# Antibody Fv substitutions against a transposase

Target, transposase: MDILRHSYRKKGQIEFWFDEFPHSPAVLTPIRHYYFVRYVKWSRHDPPVTRKDLEKMEILANTMLGTLQDYRKRKAYKSPLS

Starting Fv, with VH and VL each numbered sequentially: VH: QVQLQESGPGLVKPSETLSLTCTVSGGSVSSDDYAWGWIRQPPGKGLEWIGSIFNGEDTAYNPSLKSRVTISVDTSKNQFSLKMNSMTAADTAVYYCARLDDAGGNYRVLLNRLYFAYWGQGTLVTVSS VL: QSALTQPPSVSGAPGQRVAISCTGSSANLGENSYVHWYQQLPRTAPKLLIYGNDKRPSGVPDRFSGSQSGTSASLVITGLQPEDEADYFCQSFDYDDEALVFGTGTKVTVL

Backbone model:
């Protein structure tokens, strides 16, 4: 999965197009210091978006935006601890 | 099977804050598989979405209510809550809590595909004039 | 805030077919939209009837069907039963408001 293009939106949101979903841009919203997929403008011409696809989209976007370290903190923060 | 139960006061004075809690059984409020939301219905009128919380931390609110609404989760009690400030007579309604599911059939919910799969029984909140 | 438009009422005799329209804009009812339907019996909470335009949850009879085309969606009830007398609401997501939006509601009367 690779980023095709992106476009800036209001309130710091960013729209991303990915090669595996070329007709279905994902809208990412800033949460604290990283970005999260809020919704996908899904086209019926594209395959369904899975949880793994959403995580790949978020990793790619946060990598491009320089926020991957904060994004990984989010996953560690949510991890169950025995 | 998931069950939802609203709790809170049935009567609120004008300008005060409404506080409602939804207790969830048969599922986890911290699951990425679902969102949790509040809907209201004024007597004899239609349904209005108030807001939802999903992915444990992201919230979306009805733009007309956003300035006075807060939704939060208490994972230790398996509950989610609604606070609505500055209540008026126009806010008199039946308030429902609900589990929202994703129509894409995937593990993680997206805001644009959400529907209200299971509803609480509703609680009437009257704002005295 | 936008709402989806529904007729205030429709009626039919037992065994007949009724259809309920749900009309929106390209922002809330179009190519990228998921339309859902709820049945609300008198003095009860709404119940999910159709999700994802045309899918029935378990326990919903196949006489209920949904469809979406253009900026319109439809709920069809065939073989109308007395117990189908209720209020019906459509629901979608508005991409401009970033909000879940309900239809105005339709009362189905069984004659």
């Amino acid at each position: 999965m690779d980023i095709l293009r992106h476009s800036y939106r209001k309130k710091g949101q960013i729209e991303f197009w990915f090669d595996e979903f070329p007709h279905s841009p994902a809208v990412l919203t800033p949460i604290r210091h990283y970005y999260f997929v809020r919704y996908v403008k899904w086209s019926r011409h594209d395959p369904p978006v899975t949880r793994k696809d959403l995580e790949k989209m978020e990793i790619l976007a946060n990598t491009m935006l320089g926020t991957l370290q904060d994004y990984r903190k989010r996953k560690a923060y949510k991890s169950p601890l025995s | 099977q998931v069950q939802l139960q609203e709790s809170g006061p049935g009567l609120v004075k004008p300008s005060e804050t409404l506080s409602l809690t939804c207790t969830v059984s048969g599922g986890s409020v911290s699951s990425d598989d679902y969102a949790w939301g509040w809907i209201r219905q004024p007597p004899g009128k239609g349904l209005e979405w108030i807001g939802s919380i999903f992915n444990g931390e992201d919230t979306a609110y009805n733009p007309s209510l956003k300035s006075r609404v807060t939704i939060s989760v208490d994972t230790s009690k398996n509950q989610f809550s609604l606070k609505m400030n500055s209540m008026t007579a126009a806010d008199t309604a039946v308030y429902y809590c609900a589990r929202l599911d994703d129509a894409g059939g995937n593990y993680r919910v997206l805001l644009n595909r959400l529907y209200f799969a299971y509803w609480g029984q509703g609680t009437l909140v009257t704002v005295s004039s | 805030q936008s709402a989806l438009t529904q007729p205030p009422s429709v009626s039919g005799a037992p065994g007949q077919r009724v259809a309920i329209s749900c009309t929106g804009s390209s922002a809330n009812l179009g190519e990228n939209s998921y339309v859902h339907w709820y049945q609300q019996l008198p003095r009860t909470a709404p119940k999910l009837l159709i999700y994802g335009n045309d899918k029935r949850p378990s326990g919903v009879p196949d006489r209920f069907s949904g469809s979406q085309s253009g900026t319109s969606a439809s709920l069809v009830i065939t073989g109308l039963q007395p117990e189908d007398e209720a209020d019906y609401f459509c629901q979608s997501f508005d991409y401009d408001d970033e909000a879940l939006v309900f239809g105005t509601g339709t009362k189905v009367t069984v004659l």

All structures and binding effects described here were predicted by computation, not measured.

## CDR-L1, CDR-H1 and CDR-H2

The first candidate, VL N32R, outperformed the starting design in silico. Asn32 in CDR-L1 had rested against target Trp42. Arginine instead lay along target Lys41 and hydrogen-bonded to its backbone, suggesting that a longer donor suited this loop. The candidate became the current lead.

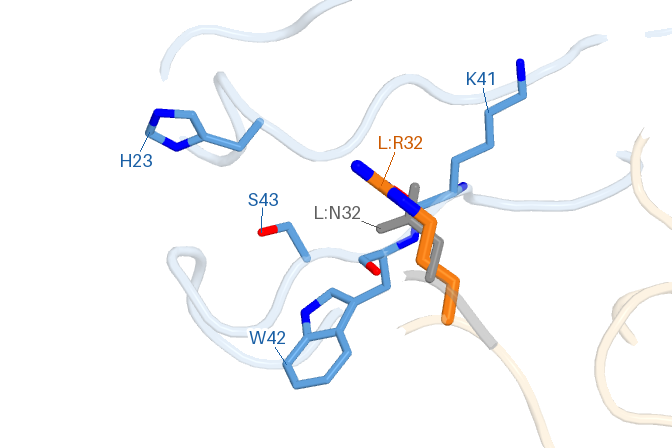
VL N32R with target His23, Lys41, Trp42 and Ser43, showing the old side chain in gray, the new one in orange and the target in blue. Each close-up shows one of several predicted models, with close polar atoms joined by dashes; a bond that most other predictions lack is treated as absent in the text.

VH D33Y/T59I brought a predicted gain and was carried forward. In CDR-H1, Asp33 had made no stable contact, whereas Tyr33 hydrogen-bonded to target Arg51. In CDR-H2, Ile59 kept threonine's backbone hydrogen bond to target Arg38. Tyrosine's reach may have helped, but neither substitution was tested alone.

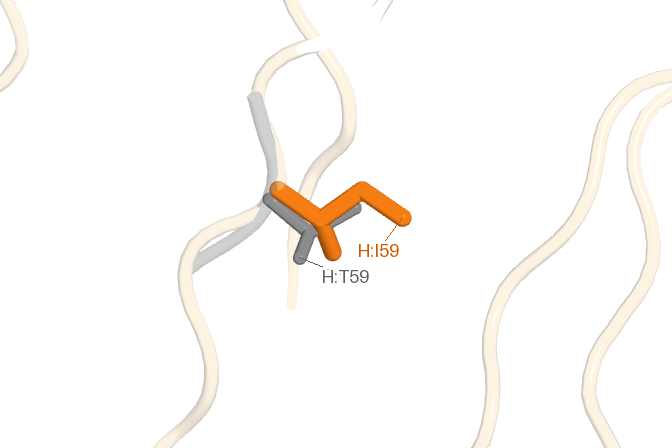
The VH T59I substitution.

## CDR-H3 and the neighboring loops

VH L110R was predicted to be severely damaging. Leu110 in CDR-H3 had nestled against target Tyr39 and Leu54, and with arginine the complex could not be modelled reliably. Placing a charge against this hydrophobic patch was a likely cause.

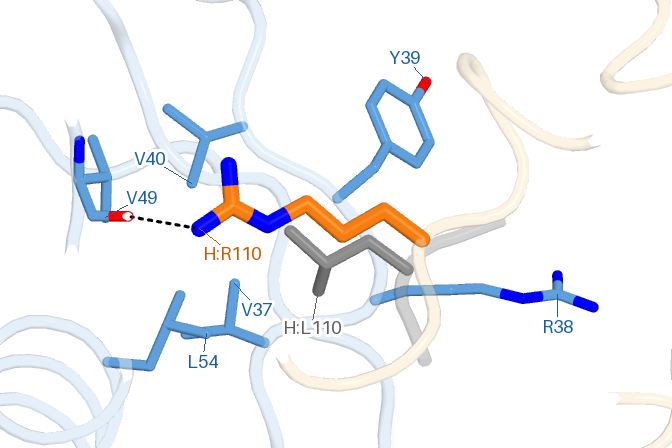
VH L110R with target Val37, Arg38, Tyr39, Val40, Val49 and Leu54.

With VL Y34H, the design underperformed the current lead in silico. Neither ring engaged the target consistently, and VH Asp32 gained a salt bridge to target Lys78, so the contacts did not explain the loss.

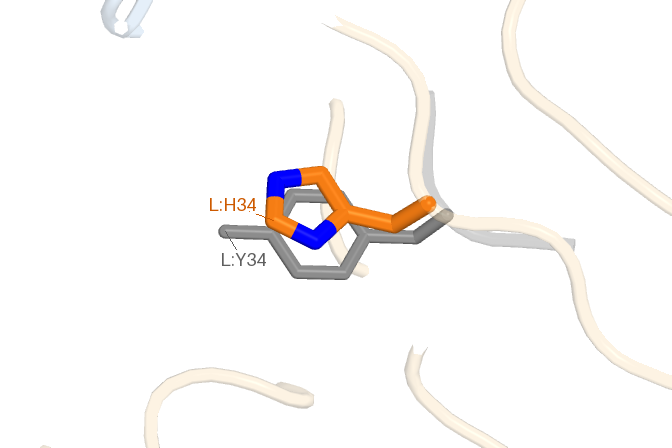
The VL Y34H substitution.

VH G56R/L111W was predicted to be advantageous and became the current lead. Position 56 made no lasting contact as glycine or arginine. Trp111, like leucine, leaned on target Arg38 and shared a backbone-to-backbone hydrogen bond with it.

Elsewhere, VH Asp58 packed against that arginine, VL Glu98 formed a salt bridge to it, and VH Asp32 paired with target Lys78. VH Asn55 left target Phe36, and VH Glu57 lost a hydrogen bond to target Tyr34. A closer fit around Arg38 may have contributed, though neither substitution could be credited individually.

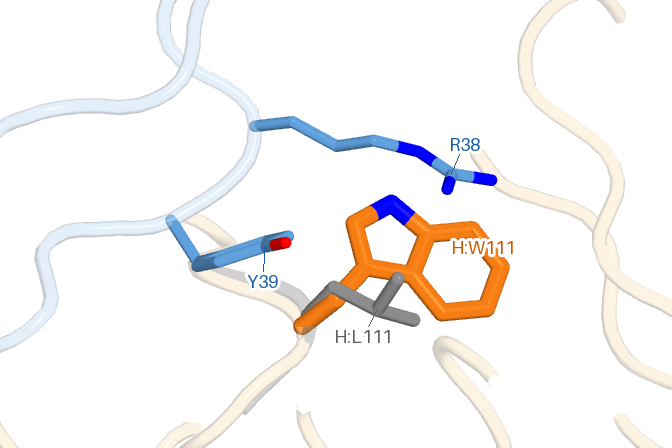
VH L111W with target Arg38 and Tyr39.

VH R108L/V109A produced a large predicted loss. Arg108 had formed a salt bridge with target Glu58, hydrogen-bonded to the Val37 backbone and lain against Leu54. Leucine kept none of this. Position 109 only grazed target Val37 and Arg38 before and after, so losing the arginine was the likelier cause. VL Arg32 also lost a hydrogen bond to the target His23 backbone.

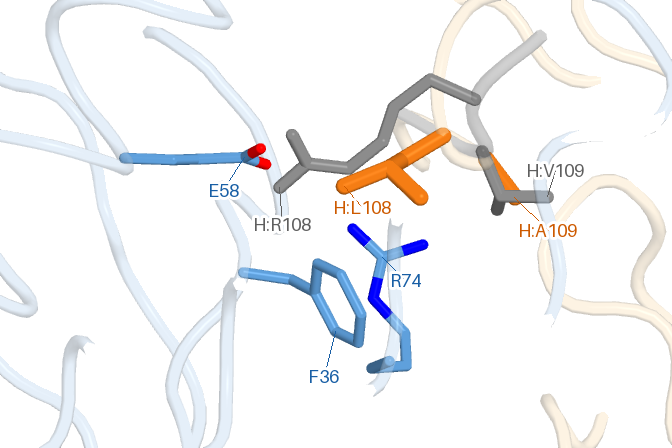
VH R108L/V109A, with the old binder overlaid on the new pose, beside target Phe36, Glu58 and Arg74.

## CDR-L3 and the VH loops

VL Y95F underperformed in silico. Phenylalanine preserved this CDR-L3 residue's packing against target Tyr39 and Lys41, but the pose moved. VH Asp32 lost its salt bridge to target Lys78, and VH Arg56 approached the similarly charged target Arg32. The tyrosine hydroxyl may have helped position the Fv, although it had no evident hydrogen-bond partner on the target.

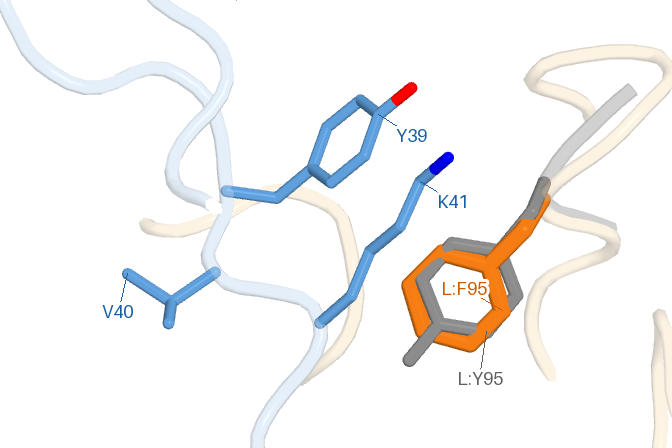
VL Y95F with target Tyr39, Val40 and Lys41.

For VH N55F/L110R, the predicted loss was large. Phe55 packed against target Lys78, which asparagine had only brushed, while VH Asp32 lost its salt bridge to that lysine. Arg110 retained target Leu54 but gave up leucine's packing with Val37 and Tyr39. L110R alone had already been very costly, so the effect of N55F remained unclear.

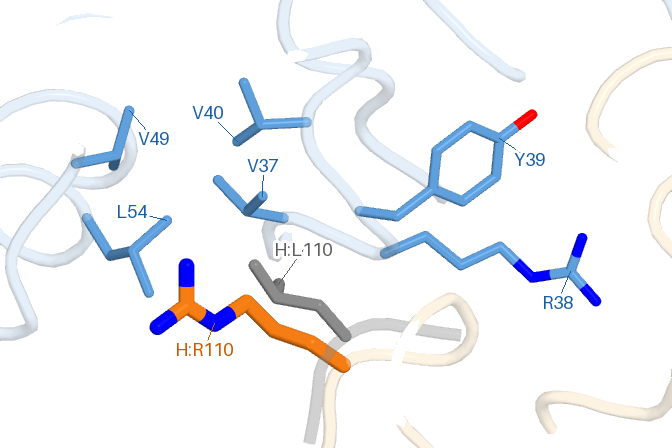
VH L110R with target Val37, Arg38, Tyr39, Val40, Val49 and Leu54.

VH D58L fell far below the current lead in silico. Asp58 had packed against target Arg38 and formed a salt bridge with it. Leucine met target Ile31 instead, and the neighboring VH Ile59 lost its backbone hydrogen bond to Arg38. Hydrophobic contact apparently could not replace the charge pairing.

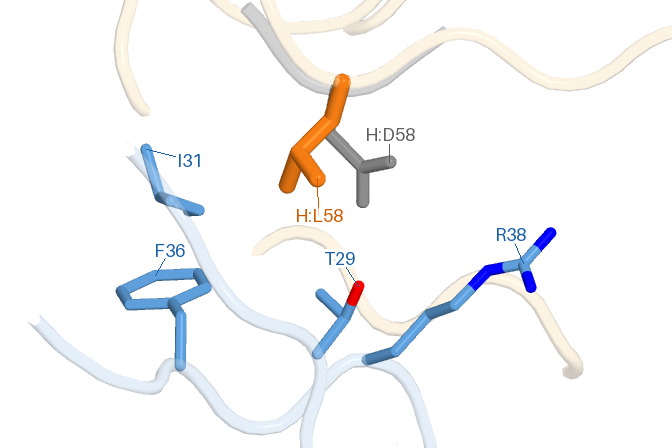
VH D58L with target Thr29, Ile31, Phe36 and Arg38.

Combining VH R108F with VL E31S gave a predicted loss. Phe108 spread across target Arg51, Leu54, Glu55 and Glu58, but lacked arginine's salt bridge and its hydrogen bond to the Val37 backbone. VL position 31 stayed marginal, near target Arg44, with either residue.

The pose changed, bringing VH Tyr33 onto target Lys78, VH Phe54 onto target Ile31, and VH Glu57 into a hydrogen bond with the target Arg32 backbone. However, VH Asp32, Ile59 and Leu110 lost their respective contacts with target Lys78, Arg38 and Tyr39. The new packing seemed a poor exchange, though the substitutions were not separated.

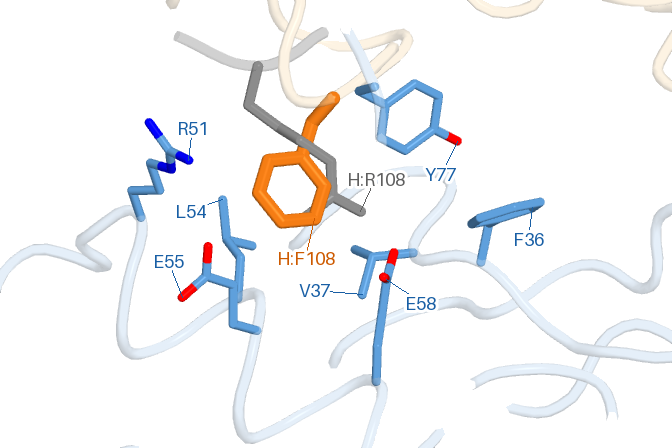
VH R108F with target Phe36, Val37, Arg51, Leu54, Glu55, Glu58 and Tyr77.

## CDR-H3 with the VL loops

VH L110R together with VL Y95F was predicted to be highly damaging. Arg110 only skimmed target Val37, Arg38 and Leu54, and Phe95 kept target Tyr39 but lost Lys41. As the Fv shifted, VH Ile59, VH Arg108 and VL Arg32 lost hydrogen bonds to target Arg38, Val37 and His23, respectively. Both substitutions had also been unfavorable alone.

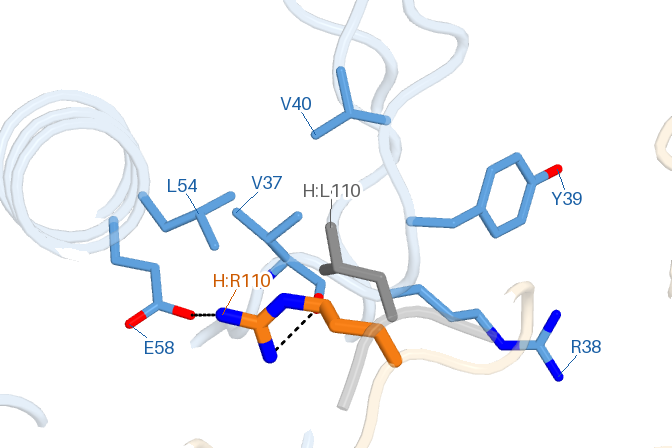
VH L110R with target Val37, Arg38, Tyr39, Val40, Leu54 and Glu58.

Pairing VH L110R with VL Y34H led to a steep predicted loss. Leucine's packing gave way to glancing contact with target Arg38 and Val40, and His34 lost tyrosine's faint contact with target Trp42. In the altered pose, VH Asp32, Glu57 and Ile59 lost their links to target Lys78, Ile31 and Arg38, while VH Arg56 neared target Arg32. Arginine again appeared unable to fill leucine's hydrophobic site.

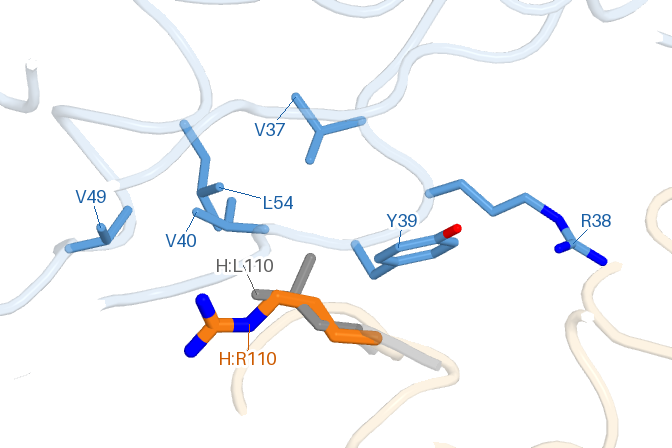
VH L110R with target Val37, Arg38, Tyr39, Val40, Val49 and Leu54.

## Around target Phe36 and Lys78

VH F54V was predicted to be tolerated, performing about level with the current lead, and was not carried forward. Valine gave up Phe54's contact with target Phe36, and VH Ile59 lost its backbone hydrogen bond to target Arg38. Neither interaction appeared essential in this candidate.

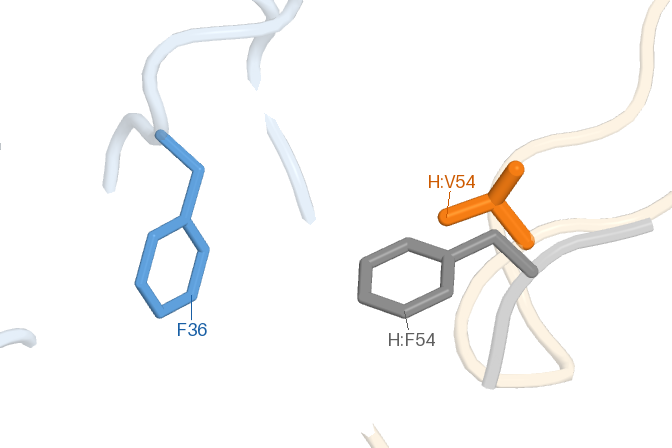
VH F54V with target Phe36.

VH F54M underperformed the current lead in silico. Methionine also failed to keep the contact with target Phe36. Since valine had lost it without a clear penalty, the contacts did not account for the difference.

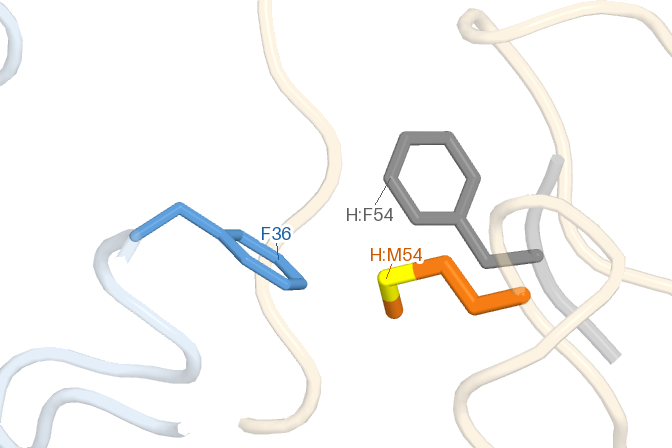
VH F54M with target Phe36.

VH D32Y with VL Y95F resulted in a predicted loss. Asp32 had packed against target Lys78 and paired with its charge, whereas tyrosine merely grazed target Tyr77. Phe95 still lay against target Tyr39 and Lys41. Because Y95F was unfavorable alone, the cost of removing the aspartate was uncertain.

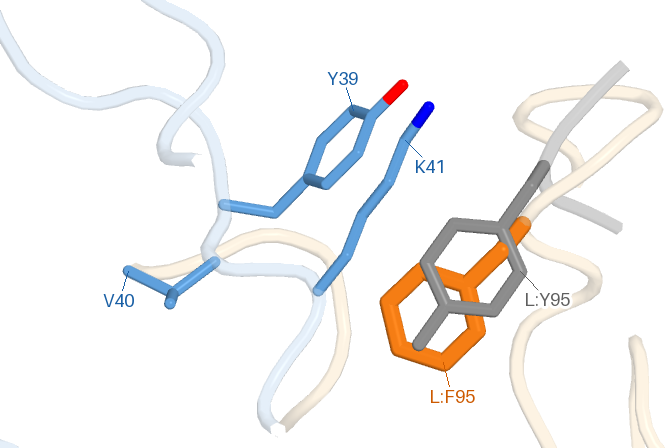
VL Y95F with target Tyr39, Val40 and Lys41.

## What the predictions favor

The best design carried VL N32R and VH D33Y/T59I/G56R/L111W. It far outperformed the starting Fv in silico, and its interface was modelled with confidence.

Its sequence: VH: QVQLQESGPGLVKPSETLSLTCTVSGGSVSSDYYAWGWIRQPPGKGLEWIGSIFNREDIAYNPSLKSRVTISVDTSKNQFSLKMNSMTAADTAVYYCARLDDAGGNYRVLWNRLYFAYWGQGTLVTVSS VL: QSALTQPPSVSGAPGQRVAISCTGSSANLGERSYVHWYQQLPRTAPKLLIYGNDKRPSGVPDRFSGSQSGTSASLVITGLQPEDEADYFCQSFDYDDEALVFGTGTKVTVL

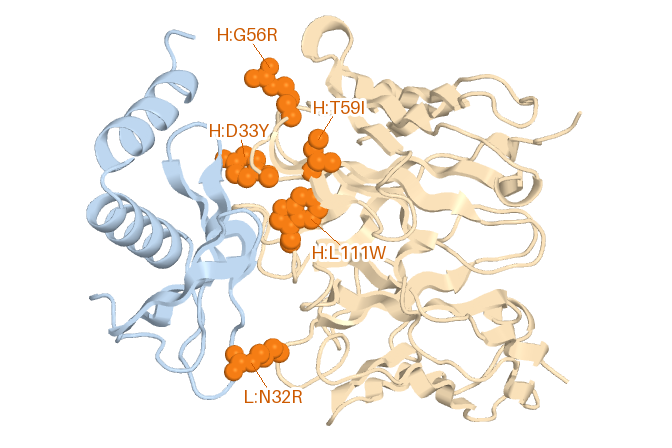
The final complex, with the target in pale blue, the Fv in pale orange and the side chains that differ from the start as orange spheres.

The predictions favored a binder centered on the target strand from Val37 to Val40. VH Leu110 supplied a hydrophobic side chain for target Val37, Tyr39 and Leu54. Target Arg38 was met by acids at VH 58 and VL 98 and by the backbones of VH Ile59 and Trp111. VH Asn112 hydrogen-bonded to the target Val40 backbone and joined VL Phe93 and Tyr95 around target Tyr39.

Around this core, the models favored arginine at VH 108, opposite target Glu58, and at VL 32, within reach of the target His23 and Lys41 backbones. VH Asp32 and Glu57 complemented target Lys78 and Arg32, though their individual value was not established. The VH Tyr33 hydrogen bond to target Arg51 did not persist in the final model.

The predictions argued most strongly against arginine at VH 110 and leucine at VH 58. Nonpolar residues at VH 108 also fared poorly, though only paired substitutions were tried. Tyrosine was preferable to histidine at VL 34 and to phenylalanine at VL 95, while VH 54 tolerated valine but not methionine.